The target was 2'-deoxynucleoside 5'-phosphate N-hydrolase 1 from the Patescibacteria group: MLIYFTGSFAGKKTQLGNYTKIIEYLESKGHTVIADHIVQTEEKEIQYEKKEERLAFHEQLEKWLSSCDFVVAETTYPSISVGFEISLALHRGKPVLLLHANPDPPTLIAHHKNENLVCERYTSDTLPQIIDEFIQYAQGNEDTRFTFFVTPRISSYLDEVSRKKKMPKSVYLRRLIEADMHHPHS

The starting design was an 87-residue minibinder: SRIRWRFDGREIVIRNREDARRYLSDEQLAALERVLDRHPLSFESLFSGEFGPGAEYDADKGDSFMLLFLAMLIHMILNGYDVDDLF

Co-folded model of the target and the binder:
């Protein structure tokens, strides 16, 4: 699969090891990762002083986001540009995995409920499983997409349960259905 | 289109540039617009609902993610971040 990776450029001073671990794990699983714009780029190359250069980068970003299968963002070091890229990716309907190493998630984006957005705190030990589970979900290899209409009452209940349990609606529904599957029907 | 959230116990609601002016100083608003221009965005483009070819805004799915980006920026400014220094 083709993966767009992003992370704070300023965050490289403290997070480059983490960026590298994420990228190397993805590549070890046979994926192609777009990451040179963060990992291989020098600071002075990122400082776009001219509007032409900013527009050219934005055009390239749209091409990468249009062609990628999903996005991985390392968000430990805060970045406005990473937040923009996440927002744009979600607007394009791309699955996005947000990874942070510190105890608190990013603010507003982390609390936004969307089936394409997964936010996980990671460590070196947990990172492989987090990535593997996200990729399986994003690919739909073992899962099928199912869409149905719900009443406003059901929708409100799902919103409440999702918020209260800090659980995606789809996960909650899956758990209910899986529980019913393990109880023989009467 | 609008975006809303809570800050300091109050609800912030933004529908356009004039709404943002109610919460931000002239200097803060200018800084916000410089940051938006760098991602080439504006209040006009964000609230028009159009972000490139083939995109479709679905009102049934809730708030626009690009408006969520705007809310994030305003929230950071209100918390005292200098958004010109964050990238």
């Amino acid at each position: 699969m083709l993966i767009y990776f992003t992370g704070s450029f300023a965050g490289k001073k403290t997070q480059l090891g983490n960026y590298t671990k994420i990228i190397e794990y993805l590549e070890s699983k046979g994926h192609t990762v777009i990451a040179d714009h963060i990992v291989q780029t020098e600071e002075k190359e990122i400082q776009y002083e001219k509007k032409e250069e900013r527009l050219a980068f934005h055009e390239q970003l749209e091409k990468w986001l249009s062609s990628c299968d999903f996005v991985v963002a390392e968000t430990t070091y805060p970045s406005i540009s990473v937040g923009f890229e996440i927002s744009l990716a979600l607007h394009r309907g791309k699955p996005v995995l947000l990874l942070h190493a510190n105890p608190d998630p990013p603010t507003l984006i982390a609390h936004h409920k969307n089936e394409n957005l997964v936010c996980e705190r990671y460590t070196s030990d947990t990172l492989p499983q987090i990535i593997d589970e996200f990729i399986q979900y994003a690919q739909g290899n073992e899962d099928t997409r199912f869409t149905f209409f719900v009443t406003p009452r059901i929708s409100s209940y799902l919103d409440e349960v999702s918020r209260k349990k800090k659980m995606p609606k789809s996960v909650y529904l899956r758990r209910l259905i899986e529980a019913d599957m393990h109880h023989p029907h009467s | 289109s609008r975006i809303r959230w809570r800050f300091d116990g109050r609800e912030i609601v933004i529908r356009n540039r004039e709404d943002a002016r109610r919460y931000l100083s002239d200097e803060q608003l200018a800084a916000l617009e410089r940051v938006l221009d760098r991602h080439p965005l504006s209040f006009e483009s964000l609230f028009s609902g159009e972000f490139g070819p083939g995109a479709e805004y679905d009102a049934d799915k809730g708030d626009s993610f690009m408006l969520l980006f705007l809310a994030m920026l305003i929230h950071m400014i209100l918390n005292g971040y200098d958004v010109d220094d964050l990238f």

The site centred on the target helix bearing I80, G83, F84, S87 and H91, with L108, I109 and H112 alongside. The binder's fourth helix lay against this largely nonpolar surface, while binder residues 37 to 41 reached target R54, L55, H58, S81 and F84. Every structure and binding effect described here was computed, not measured.

The first mutant combined L73V and N79Q in the binder's fourth helix, where L73 rested on target I80 and N79 had no stable partner. Predicted affinity was much higher, and this became the parent sequence. V73 still met I80, and Q79 made no steady contact. Valine may have fitted better, but the contacts did not explain so large a gain or show which substitution supplied it.

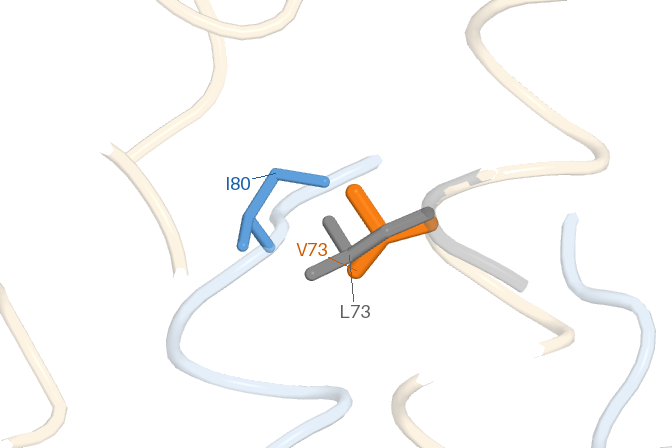
L73V beside target I80, with the old side chain gray, the new one orange and the target blue. Throughout, dashed lines are the polar contacts of just the one model drawn; a bond that most other predictions lack is treated as absent in the text.

F51S and F65L replaced two binder rings that touched target H91; F65 also contacted target S87, L90, H112 and N114. This mutant was predicted to bind more weakly than the parent sequence. S51 lost hold of the target, while L65 kept a backbone hydrogen bond to S87 but no longer packed against S87 or N114. Either loss could have mattered.

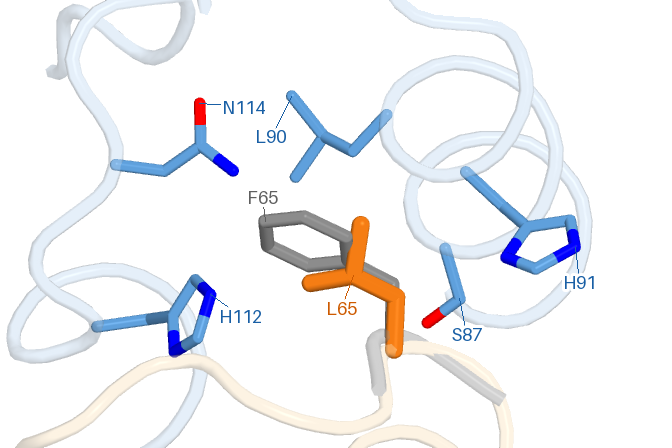
F65L among target S87, L90, H91, H112 and N114.

Next came R38N and F87H. Binder R38 lay against the similarly charged target R54, and the backbone of binder F87 hydrogen-bonded to target S79. Predicted affinity was essentially unchanged, so the parent sequence stayed. N38 hydrogen-bonded to R54 and H87 kept the S79 bond. Any relief of repulsion may have been offset by a lost backbone bond between binder L86 and target I80.

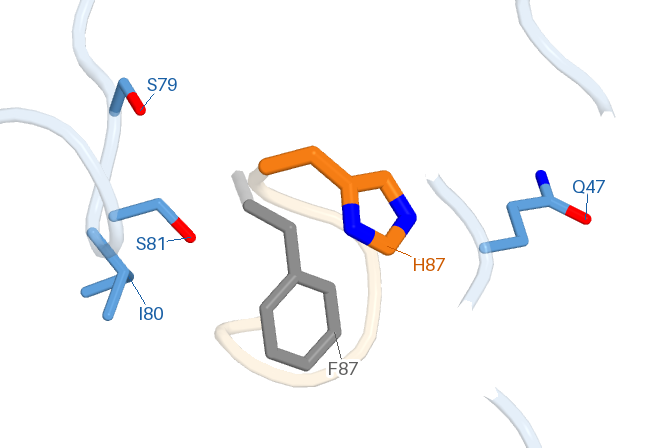
F87H near target Q47, S79, I80 and S81.

P40Y and L41Y altered a binder loop in which P40 sat on target L55 and H58, and L41 on target F84. The pair was expected to reduce affinity. Both tyrosines retained those partners, and Y40 added a hydrogen bond to the L55 backbone, but binder H39 lost its bond to target S81. Extra bulk, or the loss of proline's rigidity, may have shifted the loop.

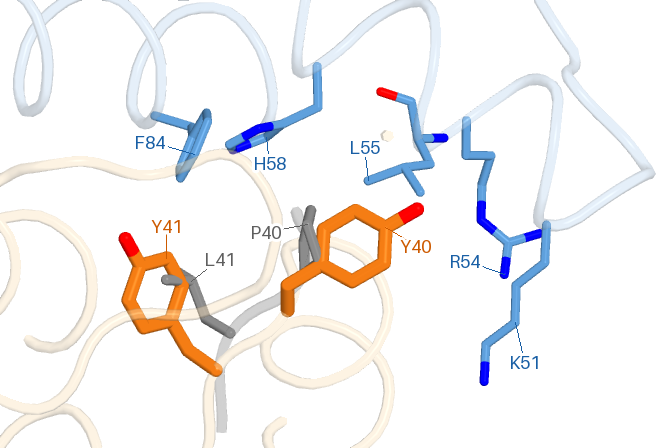
P40Y and L41Y with target K51, R54, L55, H58 and F84.

F65L was then paired with L86R, changing the ring beside target S87 and H91 and a leucine that touched target P78 and shared a backbone bond with I80. Predicted binding was far weaker. Binder R86 formed a salt bridge with target E49, but the backbone bonds to I80 and S87 both disappeared. An ion pair probably could not repay the disruption at two places.

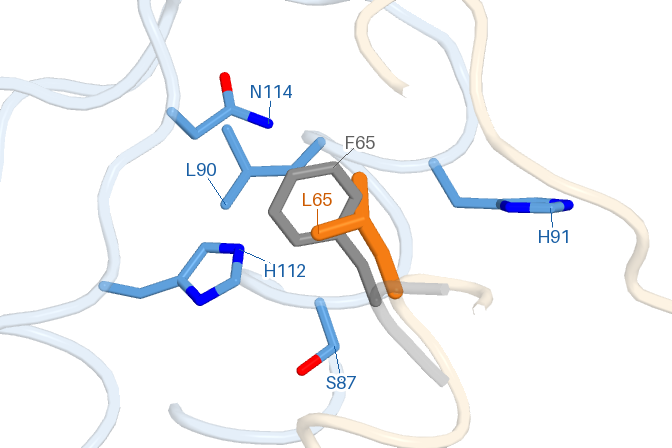
F65L facing target S87, L90, H91, H112 and N114.

Another mutant carried R38H, beside target R54, and L68N, where leucine had packed against target I109 and H112. Predicted affinity hardly moved, and neither substitution was kept. Binder H38 stayed on R54, while N68 gave up I109 and hydrogen-bonded to H112. That polar contact may have compensated for the lost packing.

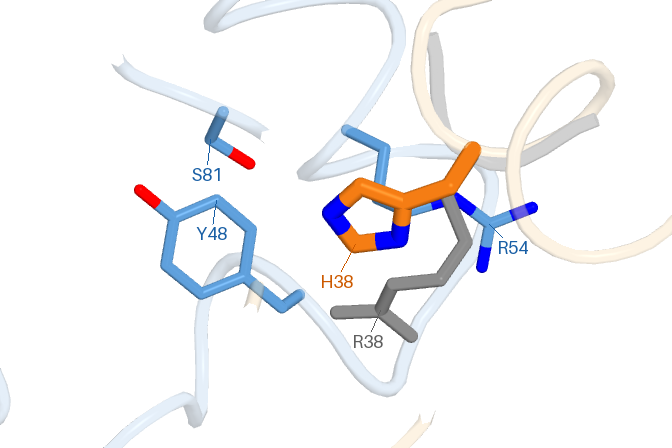
R38H with target Y48, R54 and S81.

D37E lengthened an acid that bridged target K51 and R54, and F69W enlarged a ring lying over target I80, G83 and F84. Together they gave lower predicted affinity. Binder E37 reached only R54. W69 added a hydrogen bond to the I80 backbone, but binder M72 lost contact with I80. The missing salt bridge or crowding by the indole could have been responsible.

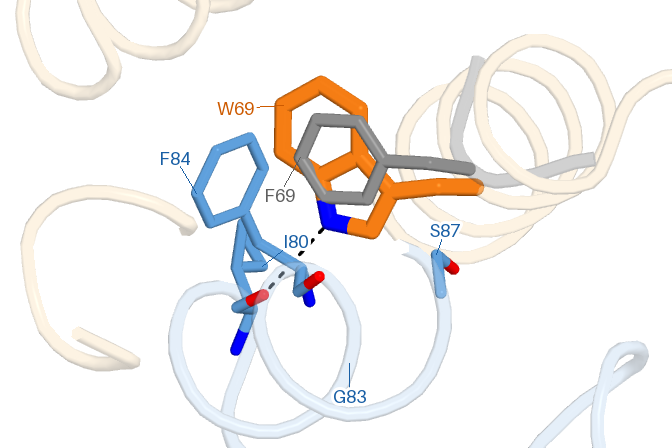
F69W over target I80, G83, F84 and S87.

At the binder's C terminus, L86A and F87L changed residues whose backbones bonded to target I80 and S79, with L86 also touching target P78. Predicted binding was about the same, and the parent sequence was retained. Both hydrogen bonds survived, and L87 picked up I80 as A86 let go of P78. A tail held through its backbone would plausibly tolerate such changes.

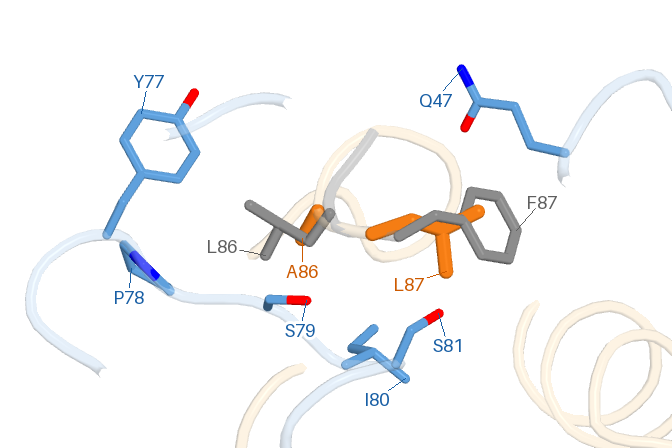
L86A and F87L near target P78, S79, I80 and S81.

F65R and L68H changed two fourth-helix residues that between them covered target S87, L90, H91, I109, H112 and N114. This combination was expected to reduce affinity sharply. No reliable binding mode emerged, so new contacts could not be assigned. The cost of burying a charge and another polar group was one possible cause.

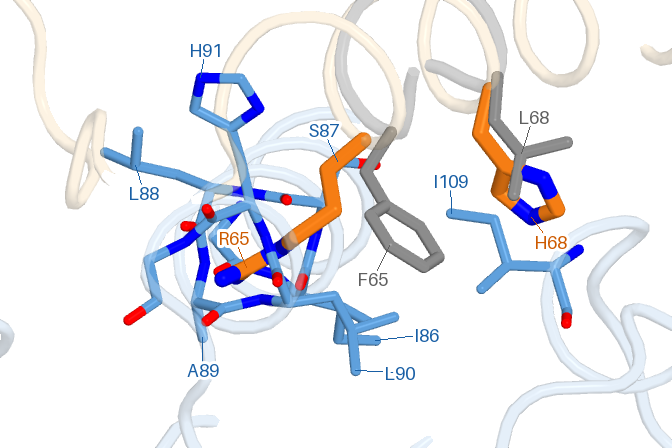
F65R and L68H laid onto the parent's pose, near target S87, L90, H91 and I109.

M66T was combined with F87T. Binder M66 reached among target F84, S87 and L88, while F87 made its backbone bond to target S79. The mutant was predicted to bind much more weakly. The T87 backbone switched to target S81, T66 made no lasting contact, and binder H39 and P40 lost interactions too. Since position 87 had tolerated other residues, threonine's short reach at 66 was the likelier cause.

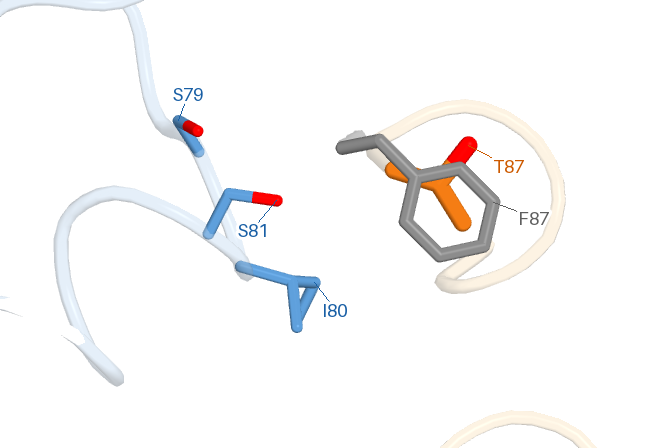
F87T beside target S79, I80 and S81.

P40S and M66V replaced the proline on target L55 and H58 and the methionine on target F84, S87 and L88. Predicted affinity was far lower. Binder S40 only grazed L55, V66 had no steady partner, and L41 came away from F84. Valine is nonpolar but as short as threonine, suggesting that position 66 needed length, although P40S may have shared the blame.

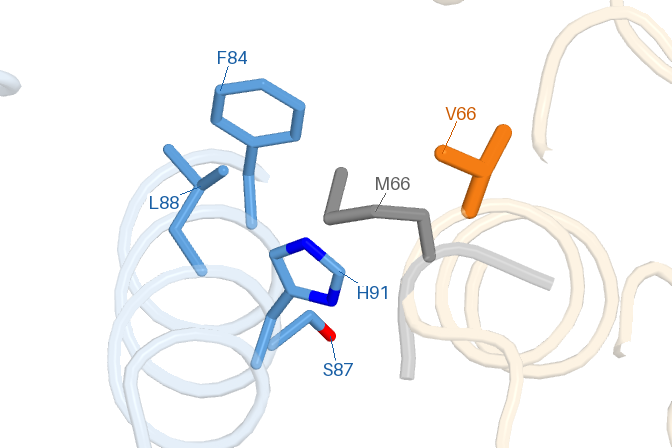
M66V facing target F84, S87, L88 and H91.

F51Y and D63G both fell in binder loops, where F51 leaned on target H91 and D63 had no consistent contact. The pair was expected to enhance affinity, and both entered the parent sequence. Y51 stayed on H91, G63 brushed target H112, and binder H75 gained target T107. Tyrosine preserved the ring contact while glycine may have relaxed its loop, but their effects could not be separated.

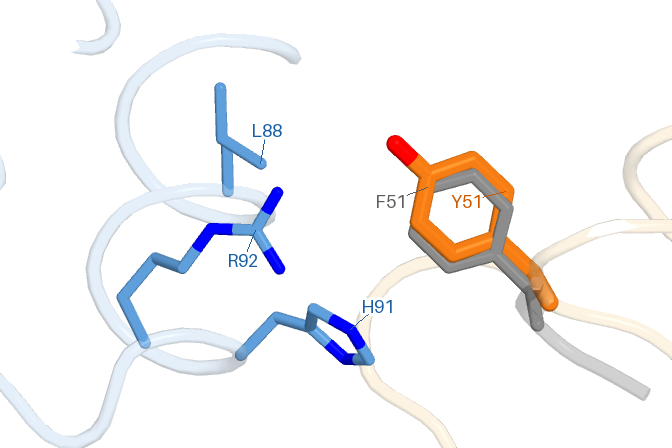
F51Y with target L88, H91 and R92.

On that background, F69E replaced the ring over target I80, G83 and F84, and Y81F changed a binder residue that skimmed target P78. Predicted binding was much weaker. The complex could not be modelled with confidence. Glutamate was the stronger suspect, since a carboxylate would shed water for little return on this nonpolar patch.

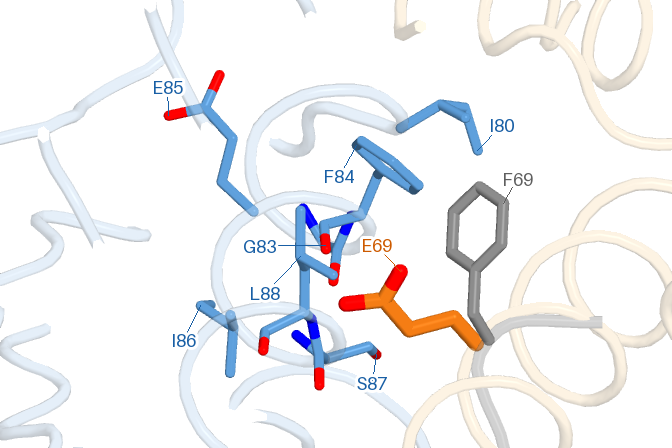
F69E laid onto the parent's pose, near target I80, G83, F84 and S87.

R38E reversed the charge beside target R54, while V73L restored leucine where valine had touched target I80. The result was far lower predicted affinity. With no dependable pose, there was no evidence of a new salt bridge. Position 38 had accepted asparagine and histidine, and the first mutant had included L73V, so losing valine seemed the likelier cause, though glutamate could not be cleared.

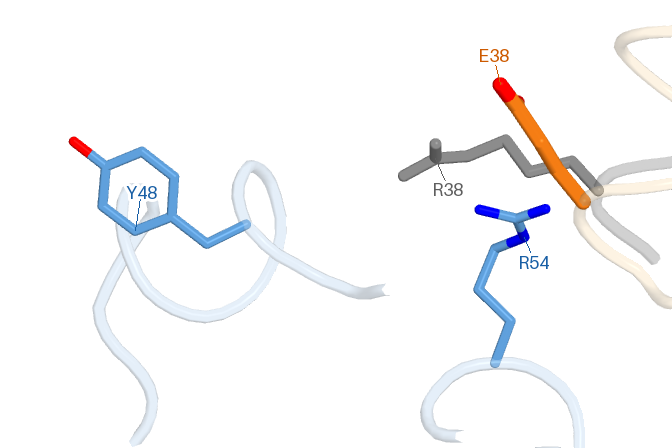
R38E beside target Y48 and R54.

F69I and Q79R changed the ring on target I80, G83 and F84 and a glutamine in light contact with target T107. They were expected to reduce affinity greatly. Binder I69 no longer reached I80, R79 found no stable partner, and F65 lost its backbone bond to target S87. A branched side chain probably covered the surface over G83 less well than a flat ring.

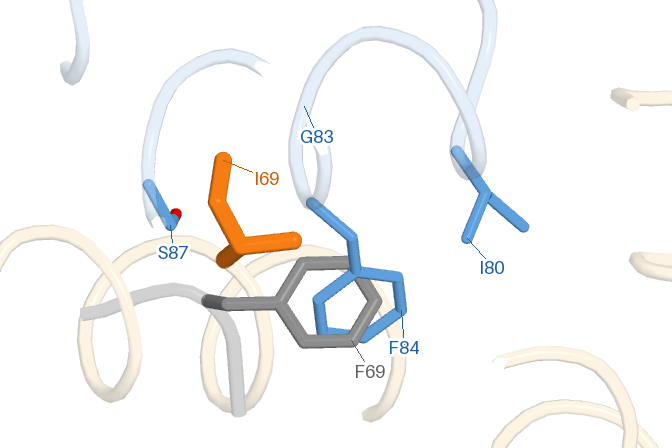
F69I over target I80, G83, F84 and S87.

F65P came with A71M. Binder F65 spanned target S87, L90, H91, H112 and N114, whereas A71 scarcely reached target L108. This mutant was predicted to bind more tightly and became the parent sequence. P65 gave up H112 and N114 but kept the rest, including the backbone bond to S87, and M71 packed against L108. Proline may have suited the start of the helix while methionine added nonpolar contact; neither was tested alone.

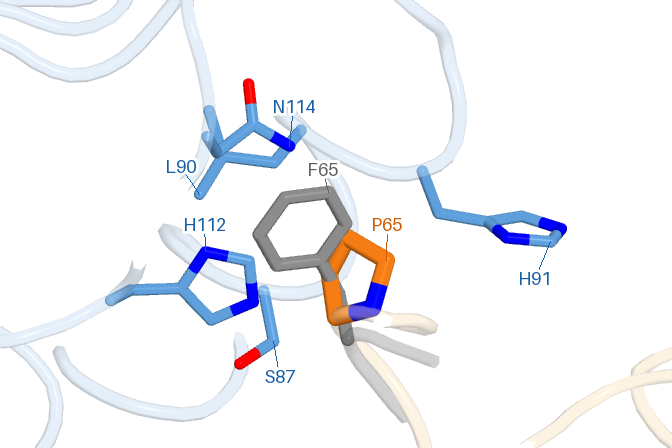
F65P among target S87, L90, H91, H112 and N114.

The best design thus carried F51Y, D63G, F65P, A71M, L73V and N79Q, with a confidently modelled interface and much higher predicted affinity than the start: SRIRWRFDGREIVIRNREDARRYLSDEQLAALERVLDRHPLSFESLFSGEYGPGAEYDADKGGSPMLLFLMMVIHMILQGYDVDDLF

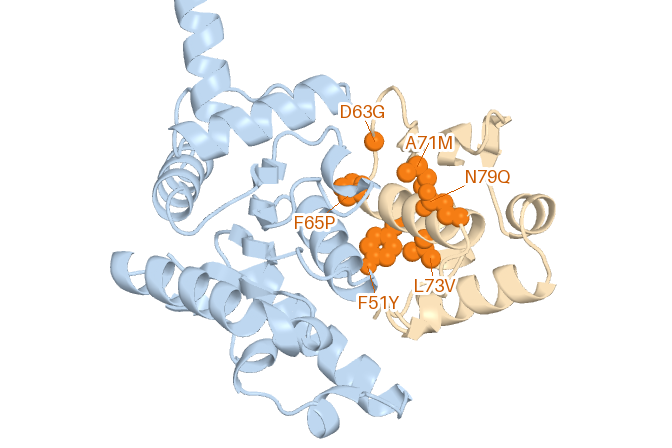
The final complex, with the target pale blue, the binder pale orange and side chains that differ from the start as orange spheres.

The predictions favored a nonpolar helical face on this target, although the paired substitutions leave each positional preference an inference. At its centre were a long methionine at binder position 66, reaching target F84 and L88, and phenylalanine at 69 over target G83. Around them, the favored binder had valine at 73 against target I80, methionine at 71 on target L108, and an aromatic ring at 51 on target H91. Position 65 did not require a ring: proline served, whereas leucine and arginine appeared only in mutants with lower predicted affinity.

On the flank, the predictions favored keeping binder D37 paired with target K51 and R54, and preserving the binder's H39, P40 and L41 loop. Binder positions 38, 68, 86 and 87 tolerated some changes. The substitutions to avoid were charges at 65 or 69, short side chains at 66, a larger or branched residue at 69, and probably leucine at 73. An added hydrogen bond or salt bridge was no guarantee of stronger predicted binding when nearby packing was lost.